Scientist: The target is a chemosensory protein from Pierini: MKLLLLSSLLVAAVAHKCGYFTTADDHYDVAALLKDPVQVKYHMDCFVGRRICEPFSFSYKKNMPEAIPTACLRCTDGQKHMWNIFLNGLKKDYPTEYLAFQQKYDRHHIFLDDLMKAVKDY

The starting nanobody, numbered sequentially along its chain like the target, is: QVQLQESGGGLVQAGGSLRLSCAASGSVLVYPSTDWDRQAPGKQRELVATINNNGRTAYADSVKGRFTISRDNAKNTVYLQMNSLKPEDTAVYYCNAFAFPEPGVSYNYWGQGTQVTVSS

Here is the predicted structure of the unmutated complex.
Amino acid sequence: MKLLLLSSLLVAAVAHKCGYFTTADDHYDVAALLKDPVQVKYHMDCFVGRRICEPFSFSYKKNMPEAIPTACLRCTDGQKHMWNIFLNGLKKDYPTEYLAFQQKYDRHHIFLDDLMKAVKDY
Amino acid sequence: QVQLQESGGGLVQAGGSLRLSCAASGSVLVYPSTDWDRQAPGKQRELVATINNNGRTAYADSVKGRFTISRDNAKNTVYLQMNSLKPEDTAVYYCNAFAFPEPGVSYNYWGQGTQVTVSS
């Protein structure tokens, strides 16, 4: 007697391969971070490769090479909210850091605007 | 696996035009962007043009206004229209795409290249 295990395994395998990014905290207060220029520089140095990342910053950096070109396709809602606050705040208040970020992850200027659009309502 | 196949290269006189094609085949993967690169003899490989999934494009300064990258998602093909060709455009042209088959995994695919030769 054949069980329906094959269909259950296919569903589980598809869900597993379409999983979301993980982070240290999907609800970290990025707005508060943006008010502290020392903390902004500390994390940006990790993100753009000016220093070796500690585990907390790396938990976000590791996703950036995929999240940016795909416009956050695998982001949770909390992660989309963090991206929205981060990109808008960085662009407004830290333009030199925004340019460095863009140089590292979007040097041809074809991804970040689409990402900002994709997360704007989160 | 994914395979990229370039076509459309050849010999053309200066001022002429060619259209290169990059057809992708194989497994179903998301390609956030596709690039055309070129390498002339004795020179480093350089980006010529790039296009993302939403149709945003960028070009090297040396080809801006003469070359146009486009895509046909139904055919899974990216094109490079090359107009007003110069002898300096002589190179092997490669298409290249990144894919993300799983979270945290990236893979870079290259075609074998197509020769473009522009005579004076």

Colleague: All the structures and outcomes here come from computer prediction, not from an assay.

Scientist: Does P101->L in the binder help or hurt?

Colleague: It is predicted to help, so L101 enters the working design. In CDR3, P101 only grazes target R74, and leucine finds no consistent partner. Elsewhere, binder N52 gains contact with target I110, and binder P103 with target C18. Removing proline's backbone constraint may let the loop settle better.

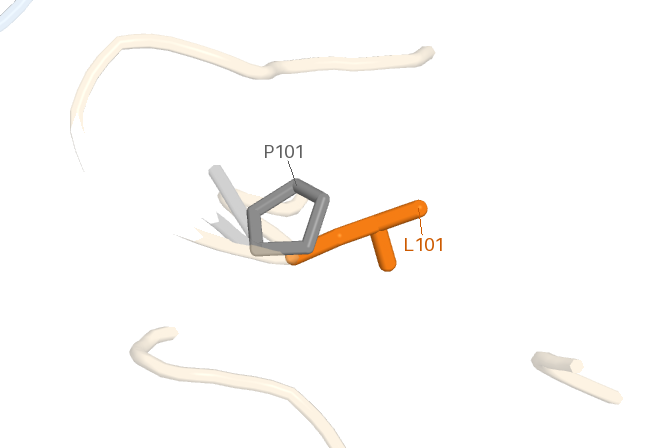
Close-up of P101->L, with the old binder laid onto the new pose and no target residue near enough to draw; close-ups show old side chains in gray, new ones in orange and target residues in blue. Here and below, any dashes link polar atoms that lie close in one sampled model; some don't hold up in repeat predictions, and the text doesn't count them.

Scientist: Could you tell me whether V30->D tends to improve or spoil binding?

Colleague: It is predicted to spoil it badly. V30 in CDR1 just brushes target T70, and with aspartate the binder cannot be placed reliably. So light a contact explains little, though a charge at the edge of the interface may be costly to shield from water.

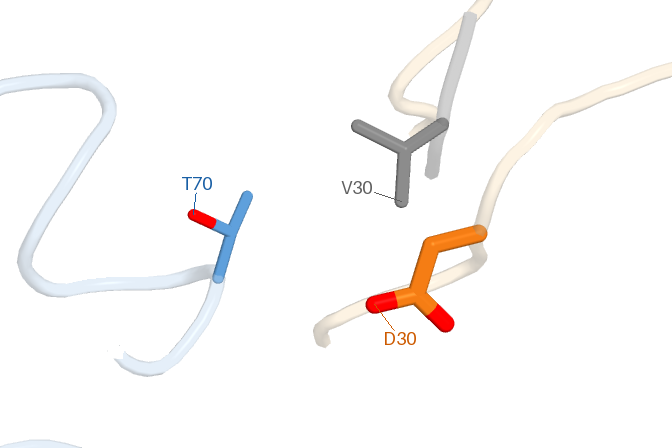
Close-up of V30->D with target T70.

Scientist: Is binding preserved, improved or reduced following T50->Y + F98->L + G104->R?

Colleague: Greatly reduced, in the prediction, with no dependable pose. In the working design, T50 in CDR2 rests against target H108 and I110. In CDR3, F98 lies on target P69 and the G104 backbone hydrogen-bonds to target E66. Tyrosine could crowd its site, leucine offers less surface, and arginine restricts the backbone, but the blame cannot be divided.

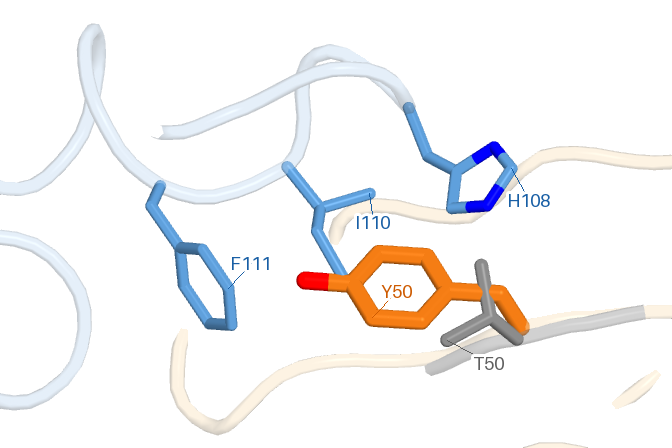
Close-up of T50->Y, with the mutant laid onto the earlier pose, beside target H108, I110 and F111.

Scientist: Imagine the working design with only R56->K. How would its affinity compare?

Colleague: Predicted affinity is lower. R56 in CDR2 leans on target I110 and forms a salt bridge with target D114, despite the like charge of target K117 nearby. Lysine keeps the I110 contact but pairs with target D113 instead. That suggests positive charge alone is not enough, and arginine's broad tip suits D114 better.

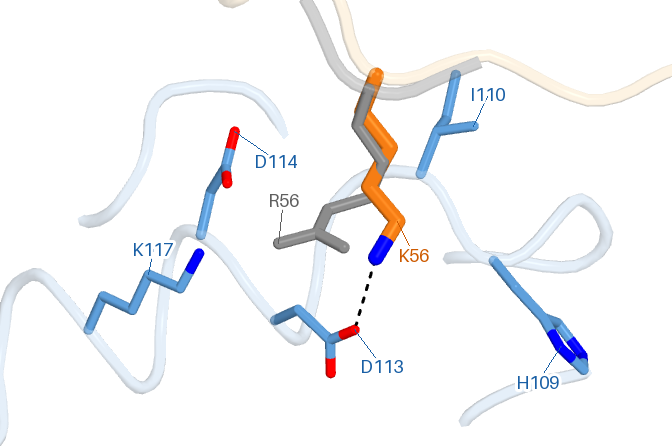
Close-up of R56->K with target H109, I110, D113, D114 and K117.

Scientist: Does N54->D help or hurt?

Colleague: It is predicted to hurt a great deal. N54 in CDR2 sits against target D114 and hydrogen-bonds to it, while the mutant has no trustworthy placement. Aspartate is about the same size, but it cannot normally donate that bond and probably repels D114.

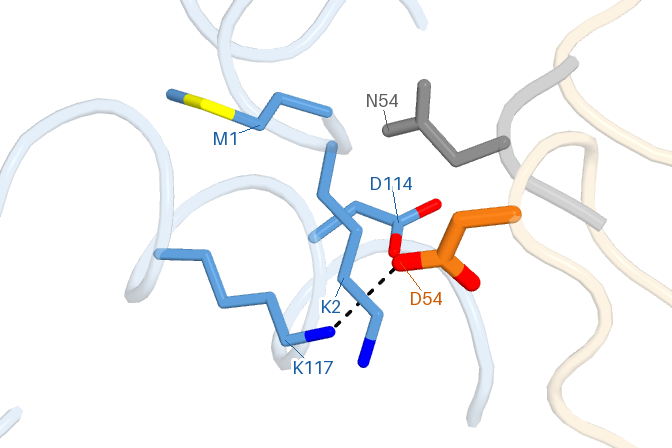
Close-up of N54->D with target M1, K2, D114 and K117.

Scientist: Does R56->E tend to improve binding or spoil it?

Colleague: It spoils predicted binding severely, and the pose becomes uncertain. Glutamate might seem a match for target K117, but it gives up arginine's salt bridge and brings negative charge toward target D113 and D114. Those acids seem to matter more.

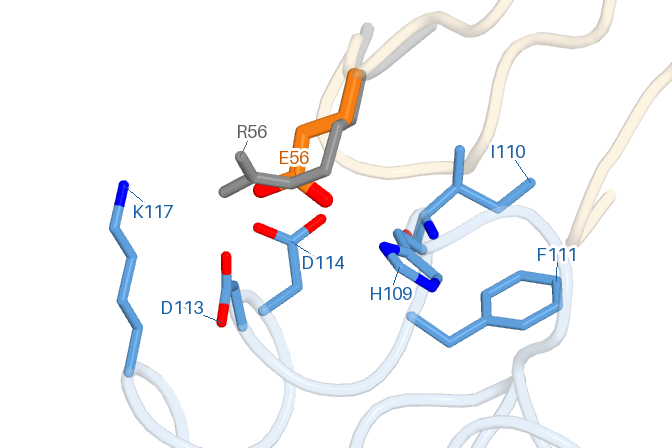
Close-up of R56->E, with the mutant laid onto the earlier pose, beside target H109, I110, F111, D113, D114 and K117.

Scientist: After P103->Q, is binding preserved, improved or reduced?

Colleague: Predicted binding is sharply reduced. P103 in CDR3 nestles against target C18 and R74, whereas the glutamine mutant yields no convincing complex. Proline's compact ring may both fit that surface and shape the loop, which a flexible polar side chain would do less well.

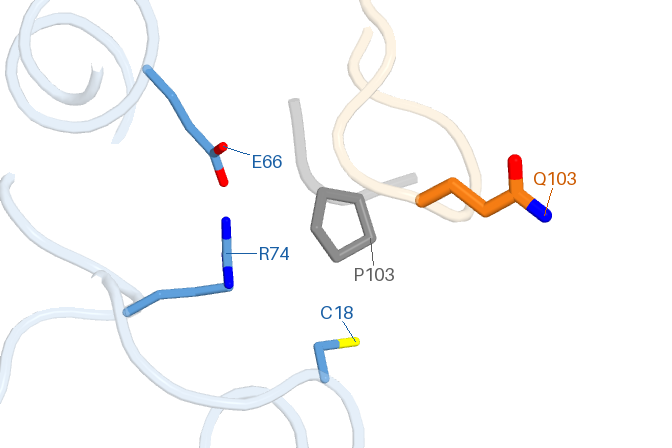
Close-up of P103->Q, with the mutant laid onto the earlier pose, beside target C18, E66 and R74.

Scientist: Suppose the only difference is V30->H. How does affinity compare?

Colleague: It is expected to be lower. Where valine skims target T70, histidine presses against both T70 and L73. Binder R56 also gains a salt bridge to target D113, and binder A58 meets target H108. These gains do not explain the decline, though both polar replacements tried here fare worse than valine.

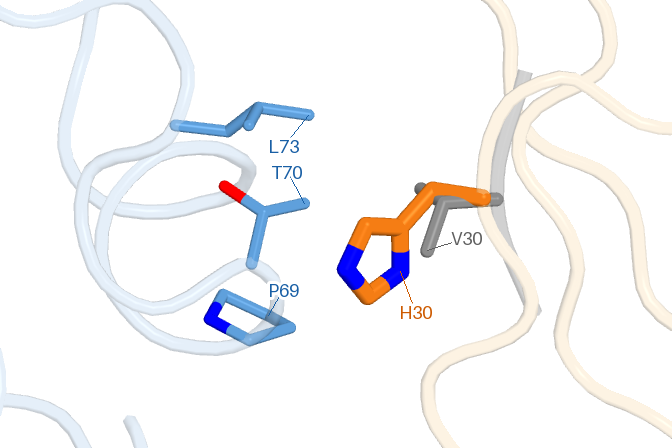
Close-up of V30->H with target P69, T70 and L73.

Scientist: Does R56->W help or hurt?

Colleague: It hurts considerably, by prediction. Tryptophan keeps the contact with target I110, spreads over D113 and D114, and hydrogen-bonds to D114, but the salt bridge is gone. A neutral ring over two acids seems a poor substitute for arginine's charge.

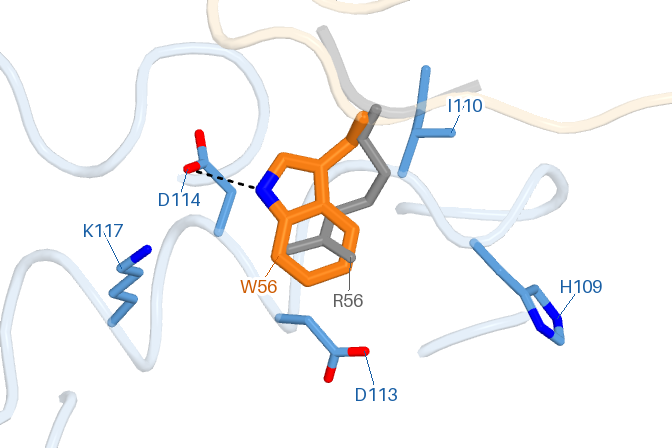
Close-up of R56->W with target H109, I110, D113, D114 and K117.

Scientist: I'd like to know whether P32->L tends to improve or spoil binding.

Colleague: The prediction is that it spoils it badly. P32 in CDR1 touches target P69 and F111, and leucine keeps both and adds T70. Binder R56 also picks up a salt bridge to target D113, and binder F100 reaches target L73. The contacts do not account for the loss; perhaps proline's rigidity holds CDR1 in shape.

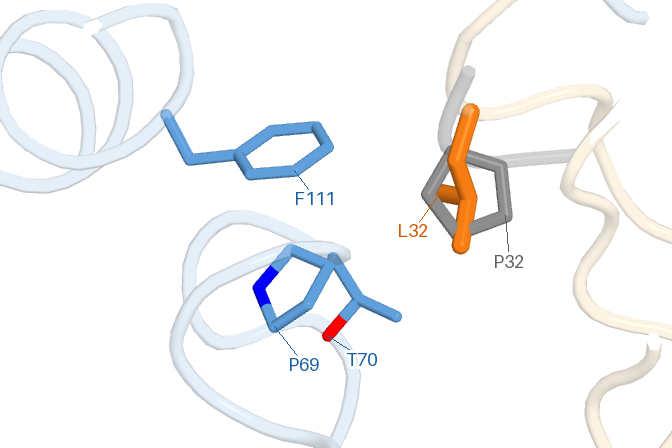
Close-up of P32->L with target P69, T70 and F111.

Scientist: Is binding preserved, improved or reduced with N54->R?

Colleague: Improved, as predicted, and R54 joins the working design. Arginine stays against target D114 but loses asparagine's hydrogen bond, and no salt bridge takes its place. General attraction to that acidic patch may be the benefit, which would fit the poor showing of aspartate here.

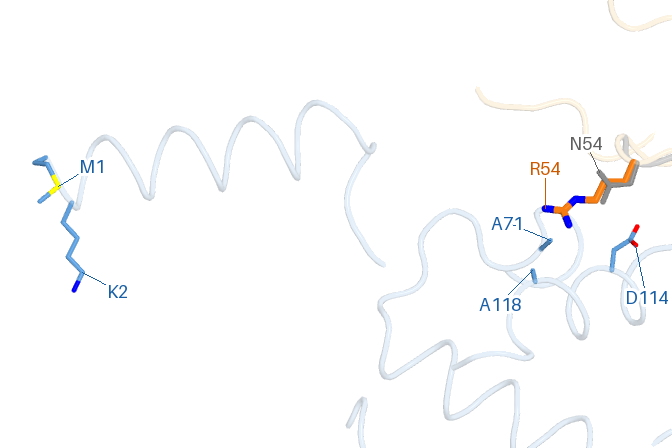
Close-up of N54->R with target M1, K2, A71, D114 and A118.

Scientist: Picture a mutant with T50->G + R56->N + F98->L. How would its affinity compare?

Colleague: Its computed affinity is far lower, and its placement is unreliable. Glycine removes the side chain that meets target H108 and I110, asparagine cannot form the salt bridge to target D114, and leucine replaces the ring on target P69. The earlier results at binder position 56 make that mutation a suspect, but it is not isolated here.

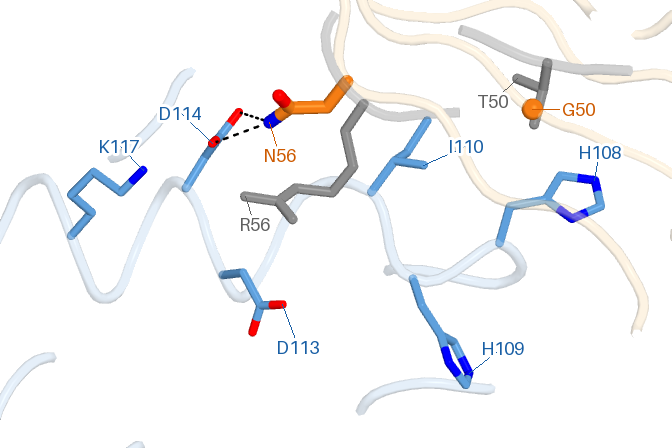
Close-up of R56->N and T50->G with target H108, H109, I110, D113, D114 and K117.

Scientist: Does L29->F help or hurt?

Colleague: It is predicted to help, and the working design takes on F29. Leucine at this CDR1 position only glances off target C18 and E66. Phenylalanine settles against target V14, C18, L73 and R74. Its larger ring probably fills a mostly nonpolar patch that leucine hardly reaches.

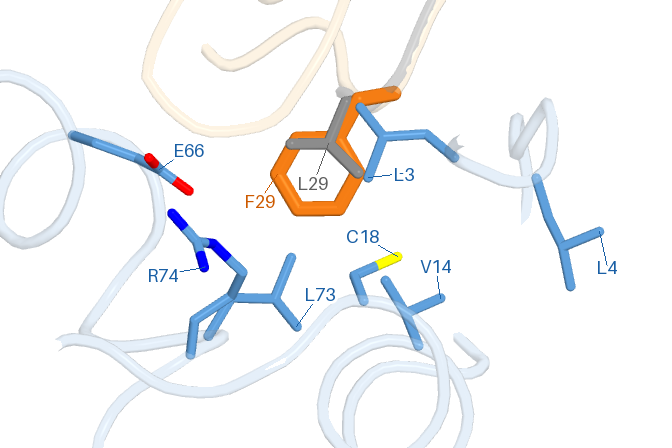
Close-up of L29->F, with the old binder laid onto the new pose, beside target L3, L4, V14, C18, E66, L73 and R74.

Scientist: Would N52->I tend to improve binding or spoil it?

Colleague: It tends to spoil it, in the prediction. N52 in CDR2 lies against target I110 and F111, hydrogen-bonding to the I110 backbone and to D114. Isoleucine touches the same residues but cannot make those bonds. Binder R54 gains a salt bridge to target D114, while binder R56 switches from D114 to D113. That reshuffling apparently does not make up for the lost hydrogen bonds.

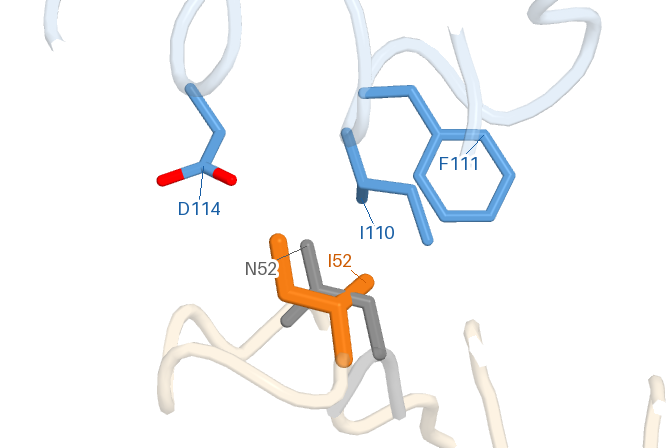
Close-up of N52->I with target I110, F111 and D114.

Scientist: Following P103->L, is binding preserved, improved or reduced?

Colleague: Predicted binding is much reduced. In the current working design, proline touches target R74. Leucine touches both C18 and R74, but binder F29 loses its own R74 contact. Since glutamine also fares badly, the position seems to need proline's shape or stiffness more than a merely nonpolar side chain.

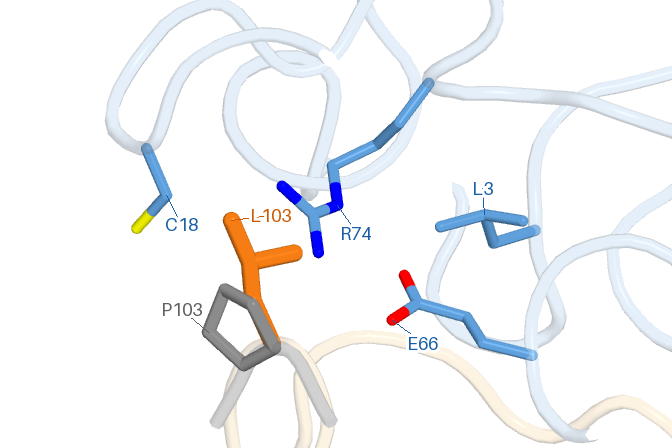
Close-up of P103->L with target L3, C18, E66 and R74.

Scientist: Imagine adding S27->F + Y31->I + A58->K. How would affinity compare?

Colleague: Modelled affinity is higher, and all three are carried forward. CDR1 positions 27 and 31 have no lasting target contact before or after. In CDR2, A58 only skirts target H108 and I110, while the longer lysine lies against H108. Binder F100 loses its contact with target T70. K58 makes the visible gain, but the CDR1 mutations could act through loop shape, so none can claim the credit alone.

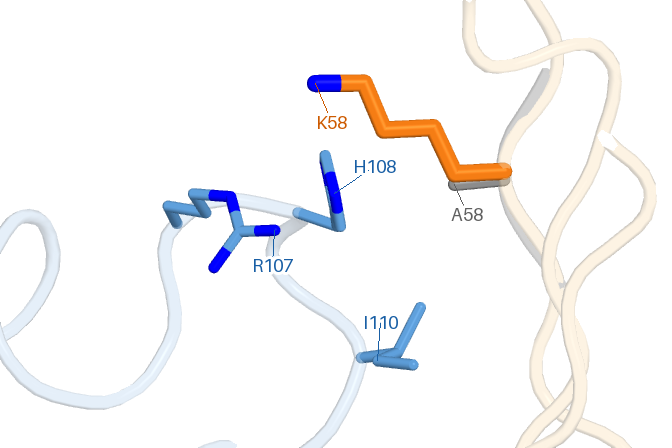
Close-up of A58->K with target R107, H108 and I110.

Scientist: Does F27->L + N52->D + G104->E help or hurt?

Colleague: It is predicted to hurt heavily, leaving no credible pose. F27 has no regular target contact to lose. Aspartate would replace the hydrogen-bond donor N52 with an acid beside target D114, and glutamate would put another where the G104 backbone bonds to target E66. Repulsion is plausible at either site, but the effects cannot be separated.

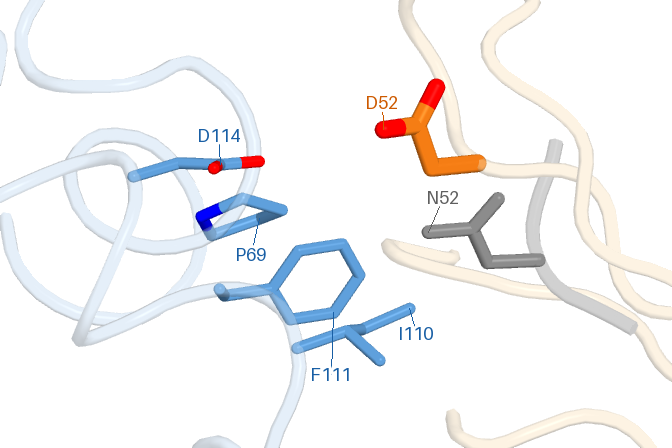
Close-up of N52->D with target P69, I110, F111 and D114.

Scientist: And does F29->L + R56->S + F100->Y tend to improve or spoil binding?

Colleague: It spoils predicted binding greatly, and the binder's position is uncertain. The mutant gives up the F29 ring on target C18, L73 and R74, along with R56's salt bridge to target D114. It also adds a hydroxyl to F100, which rests on target E66 from CDR3. Earlier mutants favor F29 and R56, so this says little about tyrosine itself.

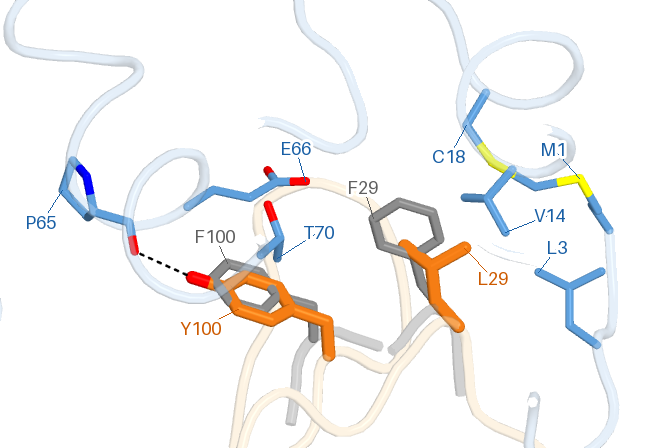
Close-up of F29->L and F100->Y with target M1, L3, V14, C18, P65, E66 and T70.

Scientist: Which design is best overall?

Colleague: The working design, with S27->F + L29->F + Y31->I + N54->R + A58->K + P101->L. It is predicted to bind far better than the start, with a confidently modelled interface: QVQLQESGGGLVQAGGSLRLSCAASGFVFVIPSTDWDRQAPGKQRELVATINNRGRTKYADSVKGRFTISRDNAKNTVYLQMNSLKPEDTAVYYCNAFAFLEPGVSYNYWGQGTQVTVSS

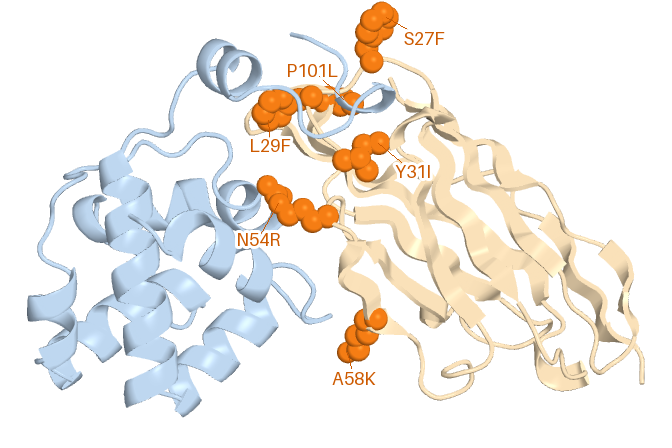
The whole final complex, with the target in pale blue, the binder in pale orange and side chains that differ from the start as orange spheres.

Scientist: So what does this target want from a binder?

Colleague: Around target I110, F111 and D114, the predictions favor hydrogen-bond donors and positive charge from CDR2: asparagine at 52 and arginine at 54 and 56. Binder L47, T50 and K58 meet target H108, and binder S33 touches target F111, though none of these is tested alone.

On the rest of the surface, they favor an aromatic ring at binder 29 against target C18, L73 and R74, valine at 30, prolines at 32 and 103, and leucine over proline at 101. Binder F98 covers target P69, while binder F100 and the G104 backbone engage target E66, but these are only varied in combination.

The predictions argue against acids near target D114 or at binder 30, against swapping R56 even for lysine, and against trading hydrogen bonds or the contacting prolines for bulk. Several mutants touch more of the target and are still predicted to bind less well.